# Mutating a minibinder against a bacterial phosphomevalonate dehydratase small subunit-like protein

The target is a bacterial phosphomevalonate dehydratase small subunit-like domain-containing protein.

Target sequence: MTAPQAAETFACHKISGGAASGEVLFSQDDICFYLCDPETGQVIEDGHCLHGVSVSGKILVFPSGKGSSVVQTDGLYQLAMRGNAPKAVVVQHPDTVLVATCIILDVPMVDRVEAAFYEQVKTGDTVQVDASSGVIQLIGRA

Starting binder: YPFRDFPNLSPEEKEEKKEIARRLFKQFSEDYYDDDGYYGGSGSSIDEDDEEFFDEVFEFLFNR

Computed backbone of the complex, before any changes:
Amino acid sequence: MTAPQAAETFACHKISGGAASGEVLFSQDDICFYLCDPETGQVIEDGHCLHGVSVSGKILVFPSGKGSSVVQTDGLYQLAMRGNAPKAVVVQHPDTVLVATCIILDVPMVDRVEAAFYEQVKTGDTVQVDASSGVIQLIGRA
Amino acid sequence: YPFRDFPNLSPEEKEEKKEIARRLFKQFSEDYYDDDGYYGGSGSSIDEDDEEFFDEVFEFLFNR
């Protein structure tokens, strides 16, 4: 019998509104969406901890974005046009490039998530990110 | 994914989205720089750089 499935909630701060549910994917490394293959969502950056792993449809959790303004923006746009963008973005250190991109493309984005989130939620868990309400809810554990 | 059909928006819808998005981005820049003032590295004049940067990103996406 698994542990009780009491939903846990974590406060966060809205950057780009909206809500999405999906499988969590943690990245220890910063993300540049231009270095993802738009046809698969797979990270193709050499040496990246997620190399070969798809961001498509994920609740993507990472430290910060990186890349030039045009490169990062075009990367996320190309993913979105092919249906391979992450469903939501959770960051520790938002940067202006990523923030502008997510706002314009209507990708939910949050930061300042409670530390308990990083302690209790793992890749493969399912969460709902409600950026508009400032809440992440753990729905299921892997 | 809350992807809207961005290429099919009317010119009026795109302009409305631009105004809303610019306001949200400006609010983010003001709130975030008050907290630390460190992000951006070369952001000694955040109002001008943020406006130019936002316009560049928006035009890039609207012209795709």

Nothing here is measured in a laboratory: the structures are computed, and every outcome is a prediction drawn from them.

1. Binder Arg4, in the N-terminal loop, changes to Lys, and Asp31, in the first helix, to Glu. Neither original residue has a stable contact with the target. The pair is predicted to be neutral and is not kept. The longer Glu31 reaches target His13 with a hydrogen bond, but to no evident benefit.

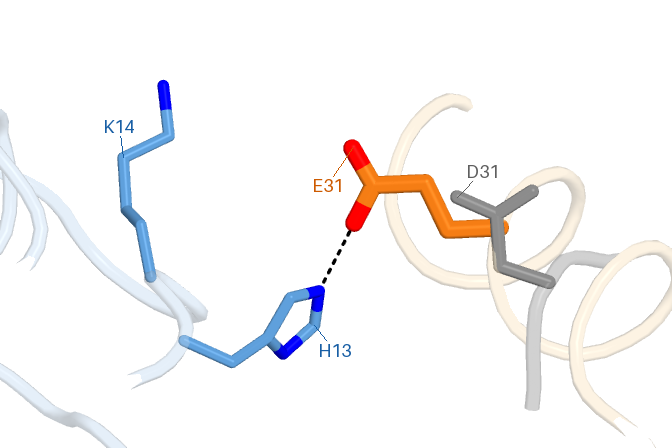
Asp31 to Glu near target His13 and Lys14, with the old side chain in gray, the new one in orange and target residues in blue. The close-ups each come from a single predicted structure, whose polar contacts are dashed; a bond that most other predictions lack is treated as absent in the text.

2. The binder takes Ala21 to Trp in the first helix and Leu61 to Trp in the second. Ala21 grazes target Ile103 and Ile104, while Leu61 rests against target Thr73, Tyr77, Ile104 and Leu105. The variant underperforms the working design in silico and cannot be placed reliably on the target. One or both indole rings may be too bulky for these hydrophobic sites.

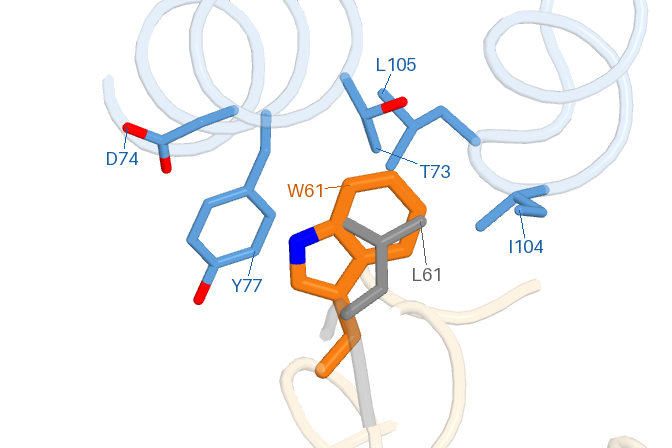
Leu61 to Trp, with target Thr73, Asp74, Tyr77, Ile104 and Leu105.

3. Next come Ala21 to Ser and Phe58 to Met, the latter replacing a second-helix ring that leans on target Ile104. Predicted binding is essentially unchanged, and the working design stands. Ser21 makes the same faint contacts as alanine, and Met58 still covers Ile104, suggesting that a flexible hydrophobic chain can stand in for the ring.

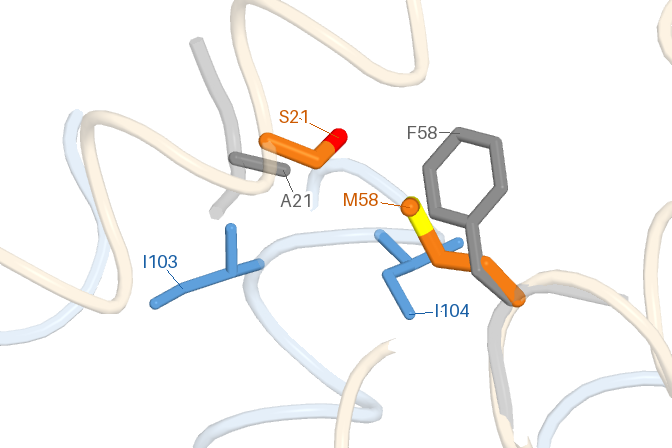
Phe58 to Met and Ala21 to Ser beside target Ile103 and Ile104.

4. This round combines Ala21 to Thr, Tyr39 to Gly and Phe53 to Leu. Binder Tyr39, in the loop between the helices, brushes target Pro94; Phe53, in the second helix, meets target Ser69, Thr96, Val97 and Ala100. The combination is predicted to be beneficial and becomes the working design. Thr21 now sits firmly against target Ile103 and Ile104, its branched side chain plausibly filling space that alanine leaves empty. Gly39 makes no lasting contact, and Leu53 keeps target Thr96 and Val97. Binder Glu56 also gains a hydrogen bond to target Ser69, perhaps because the smaller leucine lets the helix settle. The contributions cannot be separated.

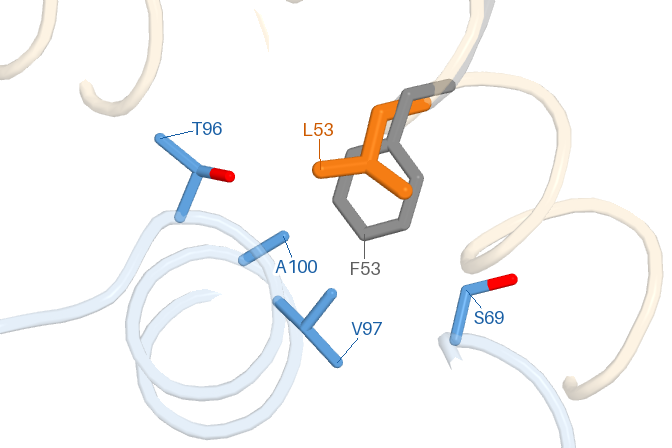
Phe53 to Leu among target Ser69, Thr96, Val97 and Ala100.

5. Binder Phe25 changes to Trp and Arg64 to Ala. Phe25 projects from the first helix onto target Thr96, Val99, Ala100 and Ile103; the terminal Arg64 forms a salt bridge with target Asp74 and lies against Tyr77. Predicted binding is weaker, and no dependable complex emerges. Tryptophan may overfill the site of Phe25, although shortening residue 64 could also contribute.

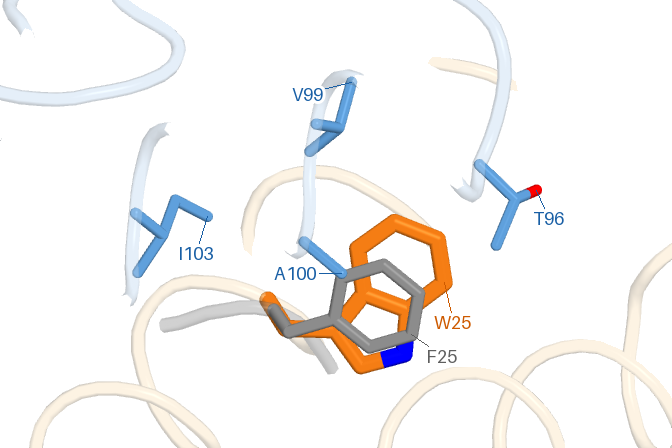
Phe25 to Trp, with target Thr96, Val99, Ala100 and Ile103.

6. The mutations are Asp35 to Glu, Val57 to Ile and Leu61 to Asp. Asp35, late in the first helix, pairs with target Arg112. Val57, in the second helix, touches target Thr73, Ala100 and Ile104, next to the patch under Leu61. The result is predicted to be strongly deleterious, and the binder's position becomes uncertain. Asp61 is the likeliest cause, since a carboxylate would be poorly solvated against target Ile104 and Leu105.

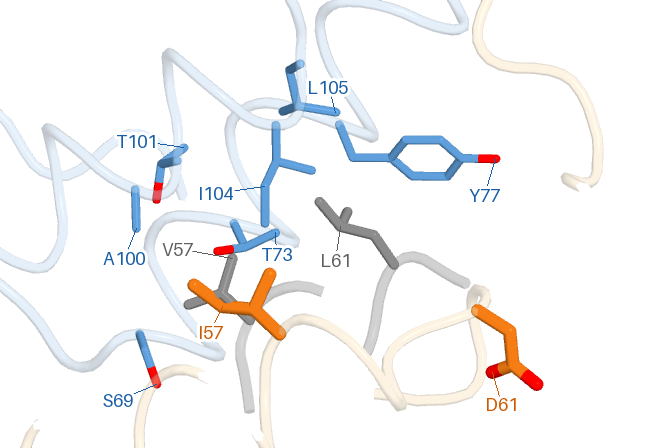
Val57 to Ile and Leu61 to Asp, with target Ser69, Thr73, Tyr77, Ala100, Ile104 and Leu105.

7. The first helix receives Lys17 to Arg, Phe25 to Tyr and Asp31 to Trp. Lys17 hydrogen-bonds to the backbone of target Ile104 and forms a salt bridge with Asp106. Phe25 occupies its largely nonpolar site, and Asp31 skims target His13. The variant is predicted to bind much more weakly, with no trustworthy arrangement to inspect. A tyrosine hydroxyl may lack room or a partner near target Val99 and Ala100, but the other mutations could share the blame.

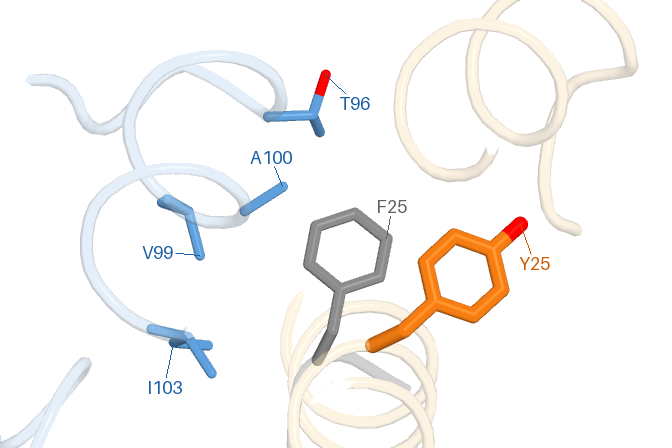
Phe25 to Tyr, with the variant laid onto the earlier design's pose, near target Thr96, Val99, Ala100 and Ile103.

8. Phe25 to Tyr is now paired with Asp50 to Leu and Phe58 to Gly. In the second helix, Asp50 lightly touches target Thr96 and Phe58 covers target Ile104. The design underperforms greatly in silico and is not placed reliably. Tyr25, shared with the previous round, comes under further suspicion. Glycine, however, both removes a hydrophobic side chain and tends to destabilize helices.

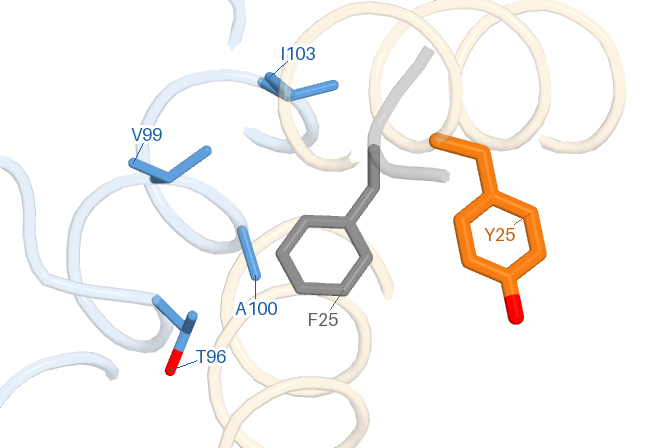
Phe25 to Tyr, with the variant overlaid on the earlier design's pose, beside target Thr96, Val99, Ala100 and Ile103.

9. Binder Leu24, which lies against target Ile103, changes to Ala, alongside Phe25 to Asn and Leu61 to Phe at the two hydrophobic sites already described. Predicted binding is weaker. Ala24 still reaches Ile103, and Phe61 keeps the leucine's partners while adding target Thr101. Asn25, however, retains only a slight contact with target Thr96, so uncovering the surface beneath Phe25 probably accounts for much of the loss.

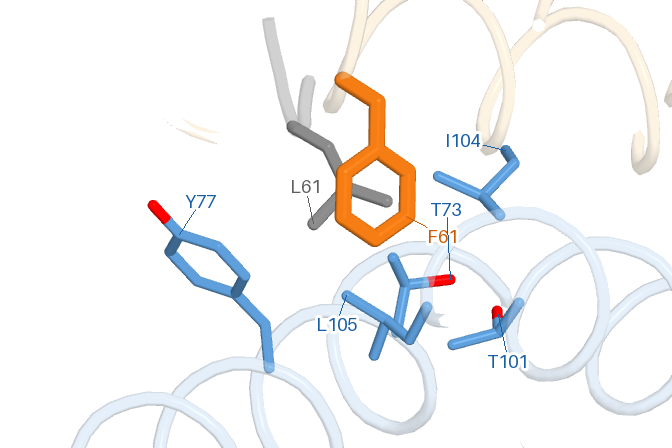
Leu61 to Phe among target Thr73, Tyr77, Thr101, Ile104 and Leu105.

10. This round makes Phe3 to Tyr, Lys17 to Val and Phe58 to Trp. Phe3, in the N-terminal loop, nestles against target Tyr77, Ala80, Met81 and Leu105, while Lys17 and Phe58 both engage target Ile104. The set is predicted to be highly deleterious and yields no credible complex. Valine cannot reproduce the lysine's salt bridge to target Asp106, and either enlarged ring might crowd its surroundings.

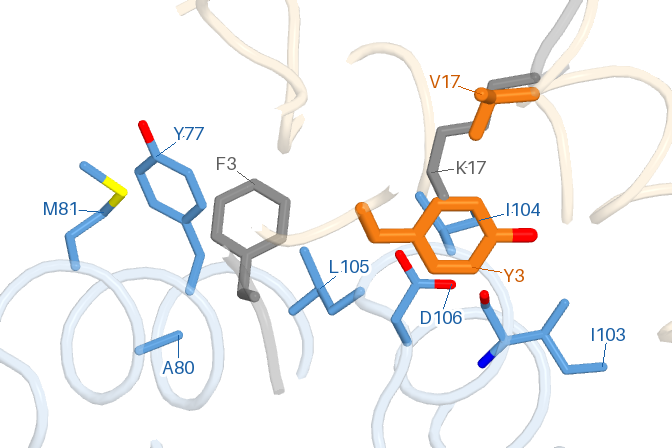
Phe3 to Tyr and Lys17 to Val, with the variant laid onto the earlier design's pose, near target Tyr77, Ala80, Met81, Ile104, Leu105 and Asp106.

11. The binder takes Pro7 to Lys, Asp35 to Trp and Arg64 to Gln. Pro7, in the N-terminal loop, touches target Met81; Asp35 and Arg64 form salt bridges with target Arg112 and Asp74, respectively. The variant outperforms the working design in silico and replaces it. Both salt bridges disappear and Lys7 makes no stable contact, but Gln64 stays against target Tyr77 and Trp35 lies against Arg112. An indole beside arginine can offer nonpolar and cation–π contact, which may outweigh an exposed ion pair.

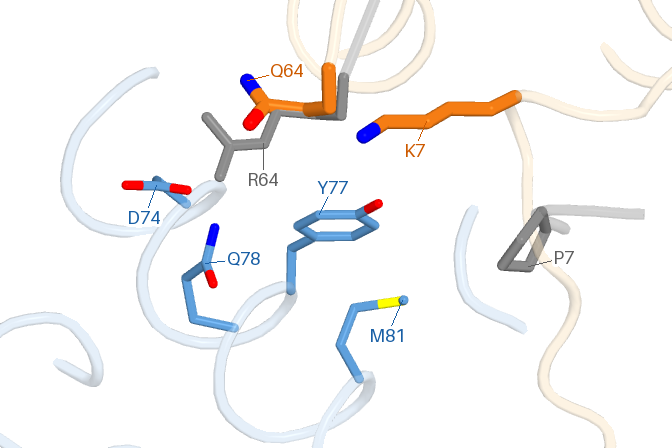
Arg64 to Gln and Pro7 to Lys, with target Asp74, Tyr77, Gln78 and Met81.

12. Arg4 to Lys, Asp36 to Gln and Val57 to Ile are introduced together. Arg4 grazes target Asp106, Asp36 in the first helix has no regular partner, and Val57 meets target Thr73, Ala100 and Ile104. Predicted binding is stronger, and all three are carried forward. Lys4 and Gln36 make no persistent contacts here, whereas Ile57 touches target Ser69, Thr73 and Val97. Its extra carbon may improve the fit, which would also point away from Ile57 as the problem in round 6.

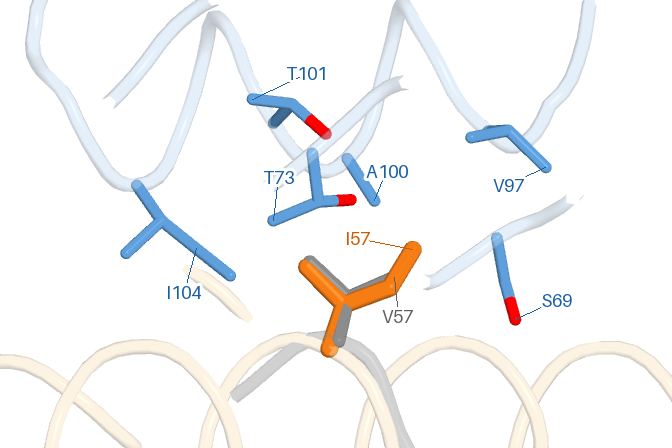
Val57 to Ile among target Ser69, Thr73, Val97, Ala100, Thr101 and Ile104.

13. The mutations are Tyr32 to His in the first helix, with Glu56 to Gln and Phe60 to Leu in the second. Tyr32 rests on target Pro94, Glu56 hydrogen-bonds to target Ser69, and Phe60 spans target Val70, Thr73 and Asp74. This design is predicted to bind more weakly. His32 and Gln56 preserve their predecessors' contacts, but Leu60 no longer reaches Val70, so reduced coverage of that target helix is a possible cause.

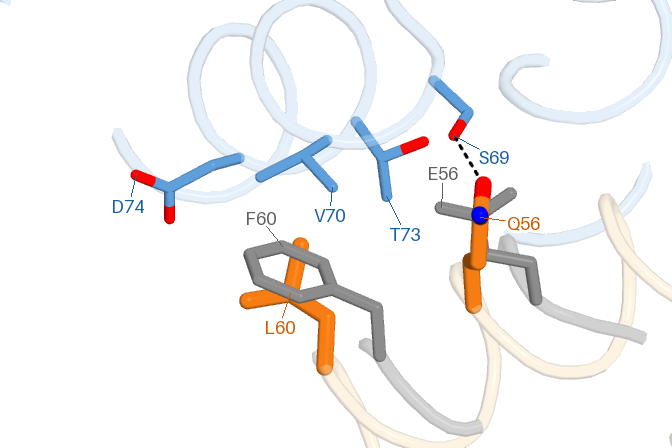
Phe60 to Leu and Glu56 to Gln beside target Ser69, Val70, Thr73 and Asp74.

14. In the first helix, Ser29, which has no stable target contact, changes to Arg, and Tyr32, on target Pro94, to Leu. The pair is predicted to be beneficial and enters the working design. Arg29 only brushes target Thr96, and Leu32 target Arg112. Binder Asp31, however, now lies against target His13 and gains a backbone hydrogen bond with Arg112. The benefit may be indirect, with this end of the helix seating better, although some second-helix contacts are lost.

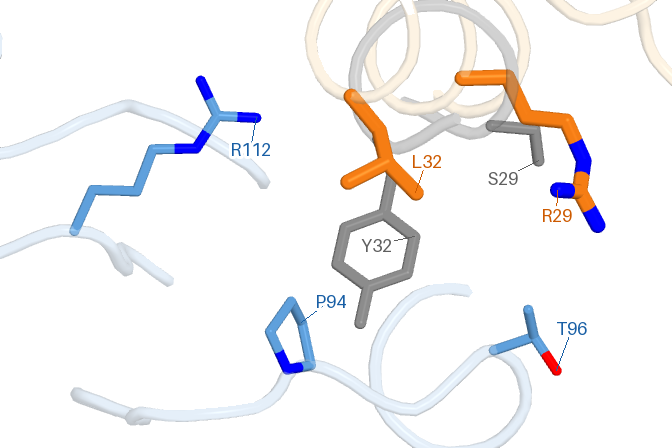
Tyr32 to Leu and Ser29 to Arg, with target Pro94, Thr96 and Arg112.

15. This round applies Phe6 to Lys, Lys17 to Tyr and Phe28 to Tyr. Phe6, in the N-terminal loop, contacts target Tyr77 and Leu105; Lys17 engages target Ile104 and Asp106; Phe28, in the first helix, meets target Ile15, Pro94 and Val99. The variant underperforms in silico. Tyr28 keeps its partners, but Lys6 merely skims Tyr77, and Tyr17 holds Ile104 without the salt bridge to Asp106. Either loss could explain the decline.

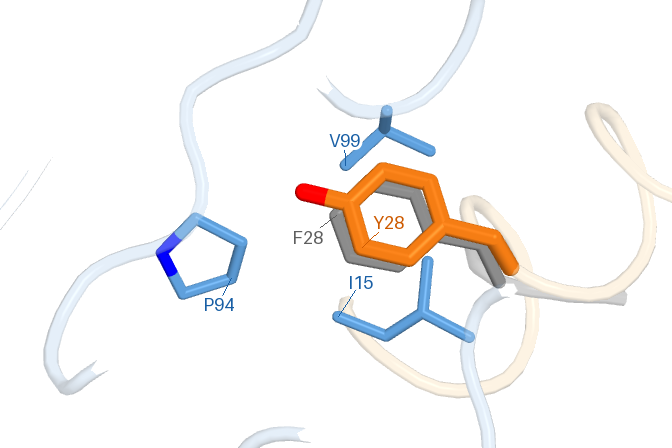
Phe28 to Tyr against target Ile15, Pro94 and Val99.

16. Binder Pro2, a loop residue grazing target Asp106, changes to Ser. With it come Thr21 to Ala, against target Ile103 and Ile104, and Trp35 to Glu, against target Arg112. Predicted binding is far weaker. Ser2 has no lasting contact, Ala21 touches the isoleucines only faintly, and Glu35 restores a salt bridge to Arg112. Together with rounds 4 and 11, this suggests that close packing at these sites matters more than that ion pair.

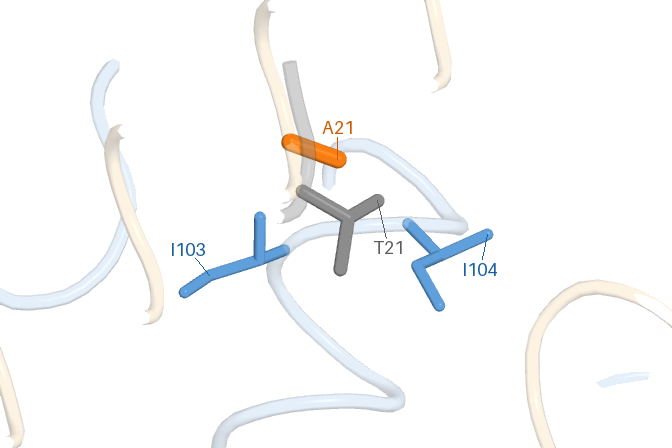
Thr21 to Ala beside target Ile103 and Ile104.

17. Lys17 to Tyr is combined with Ile57 to Val. The lysine engages target Ile104 and Asp106, and the isoleucine now touches target Ser69, Thr73, Ala100 and Ile104. The variant is predicted to bind much more weakly. The Asp106 salt bridge is again absent, and both Val57 and binder Phe54 lose contact with Ala100. The drop exceeds that of round 15, which also carries Tyr17, hinting that the smaller valine adds a cost.

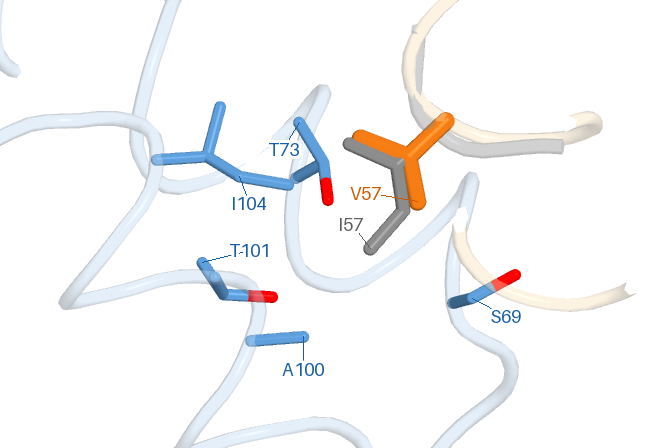
Ile57 to Val among target Ser69, Thr73, Ala100, Thr101 and Ile104.

18. The first helix takes Thr21 to Trp, Arg29 to Tyr and Leu32 to Gln. Thr21 sits against target Ile103 and Ile104, while Arg29 and Leu32 lightly touch target Thr96 and Arg112, respectively. The design underperforms by a wide margin in silico. Trp21 still meets both isoleucines, Tyr29 rests on Thr96, and Gln32 hydrogen-bonds to Arg112. Yet binder Lys17 loses its hydrogen bond to Ile104, and Phe6 leaves target Tyr77 and Leu105. The bulky Trp21, also present in round 2, may displace its neighbors.

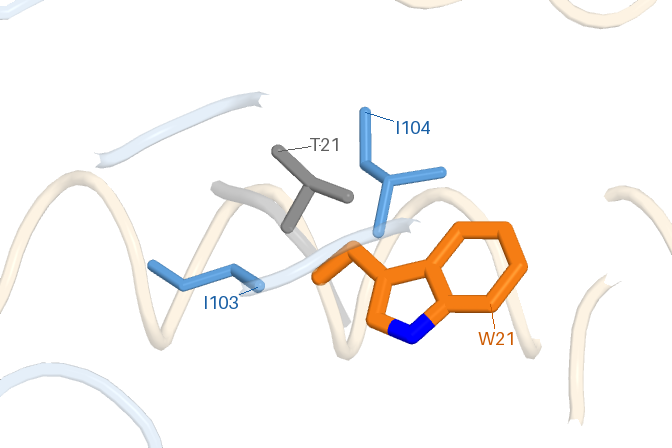
Thr21 to Trp against target Ile103 and Ile104.

The best design overall is that of round 14, which also carries the mutations of rounds 4, 11 and 12. It far outperforms the starting binder in silico, and its interface is predicted with confidence.

Final binder: YPFKDFKNLSPEEKEEKKEITRRLFKQFREDLYDWQGYGGGSGSSIDEDDEELFDEIFEFLFNQ

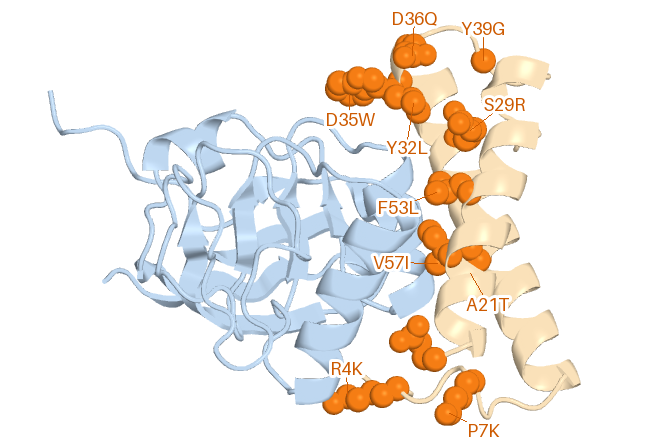
The whole final complex, with the target in pale blue, the binder in pale orange and side chains that differ from the start as orange spheres.

The predictions favor a binder that lays two helices over the largely hydrophobic target surface from Thr96 to Leu105 and the adjacent helix bearing Thr73 and Tyr77. On the binder's first helix, they favor a small branched threonine at 21 against target Ile103 and Ile104, and phenylalanine at 25 over target Val99 and Ala100. On the second, they favor leucine at 53, isoleucine at 57, a hydrophobic residue at 58, phenylalanine at 60 and leucine at 61. Binder Phe6 and Phe28 extend the nonpolar cover toward target Tyr77 and Ile15.

Among polar contacts, the predictions favor keeping binder Lys17 paired with target Asp106 and the Ile104 backbone, and the best design also joins Asp31 to target His13 and Glu56 to target Ser69. The salt bridges to target Asp74 and Arg112 appear dispensable, with tryptophan at binder position 35 preferred to an acid.

The predictions disfavor tryptophan at 21, larger or more polar residues at 25, charge or tryptophan at 61, glycine or tryptophan at 58, and replacement of Lys17. Because every round combines mutations, each of these preferences remains an inference.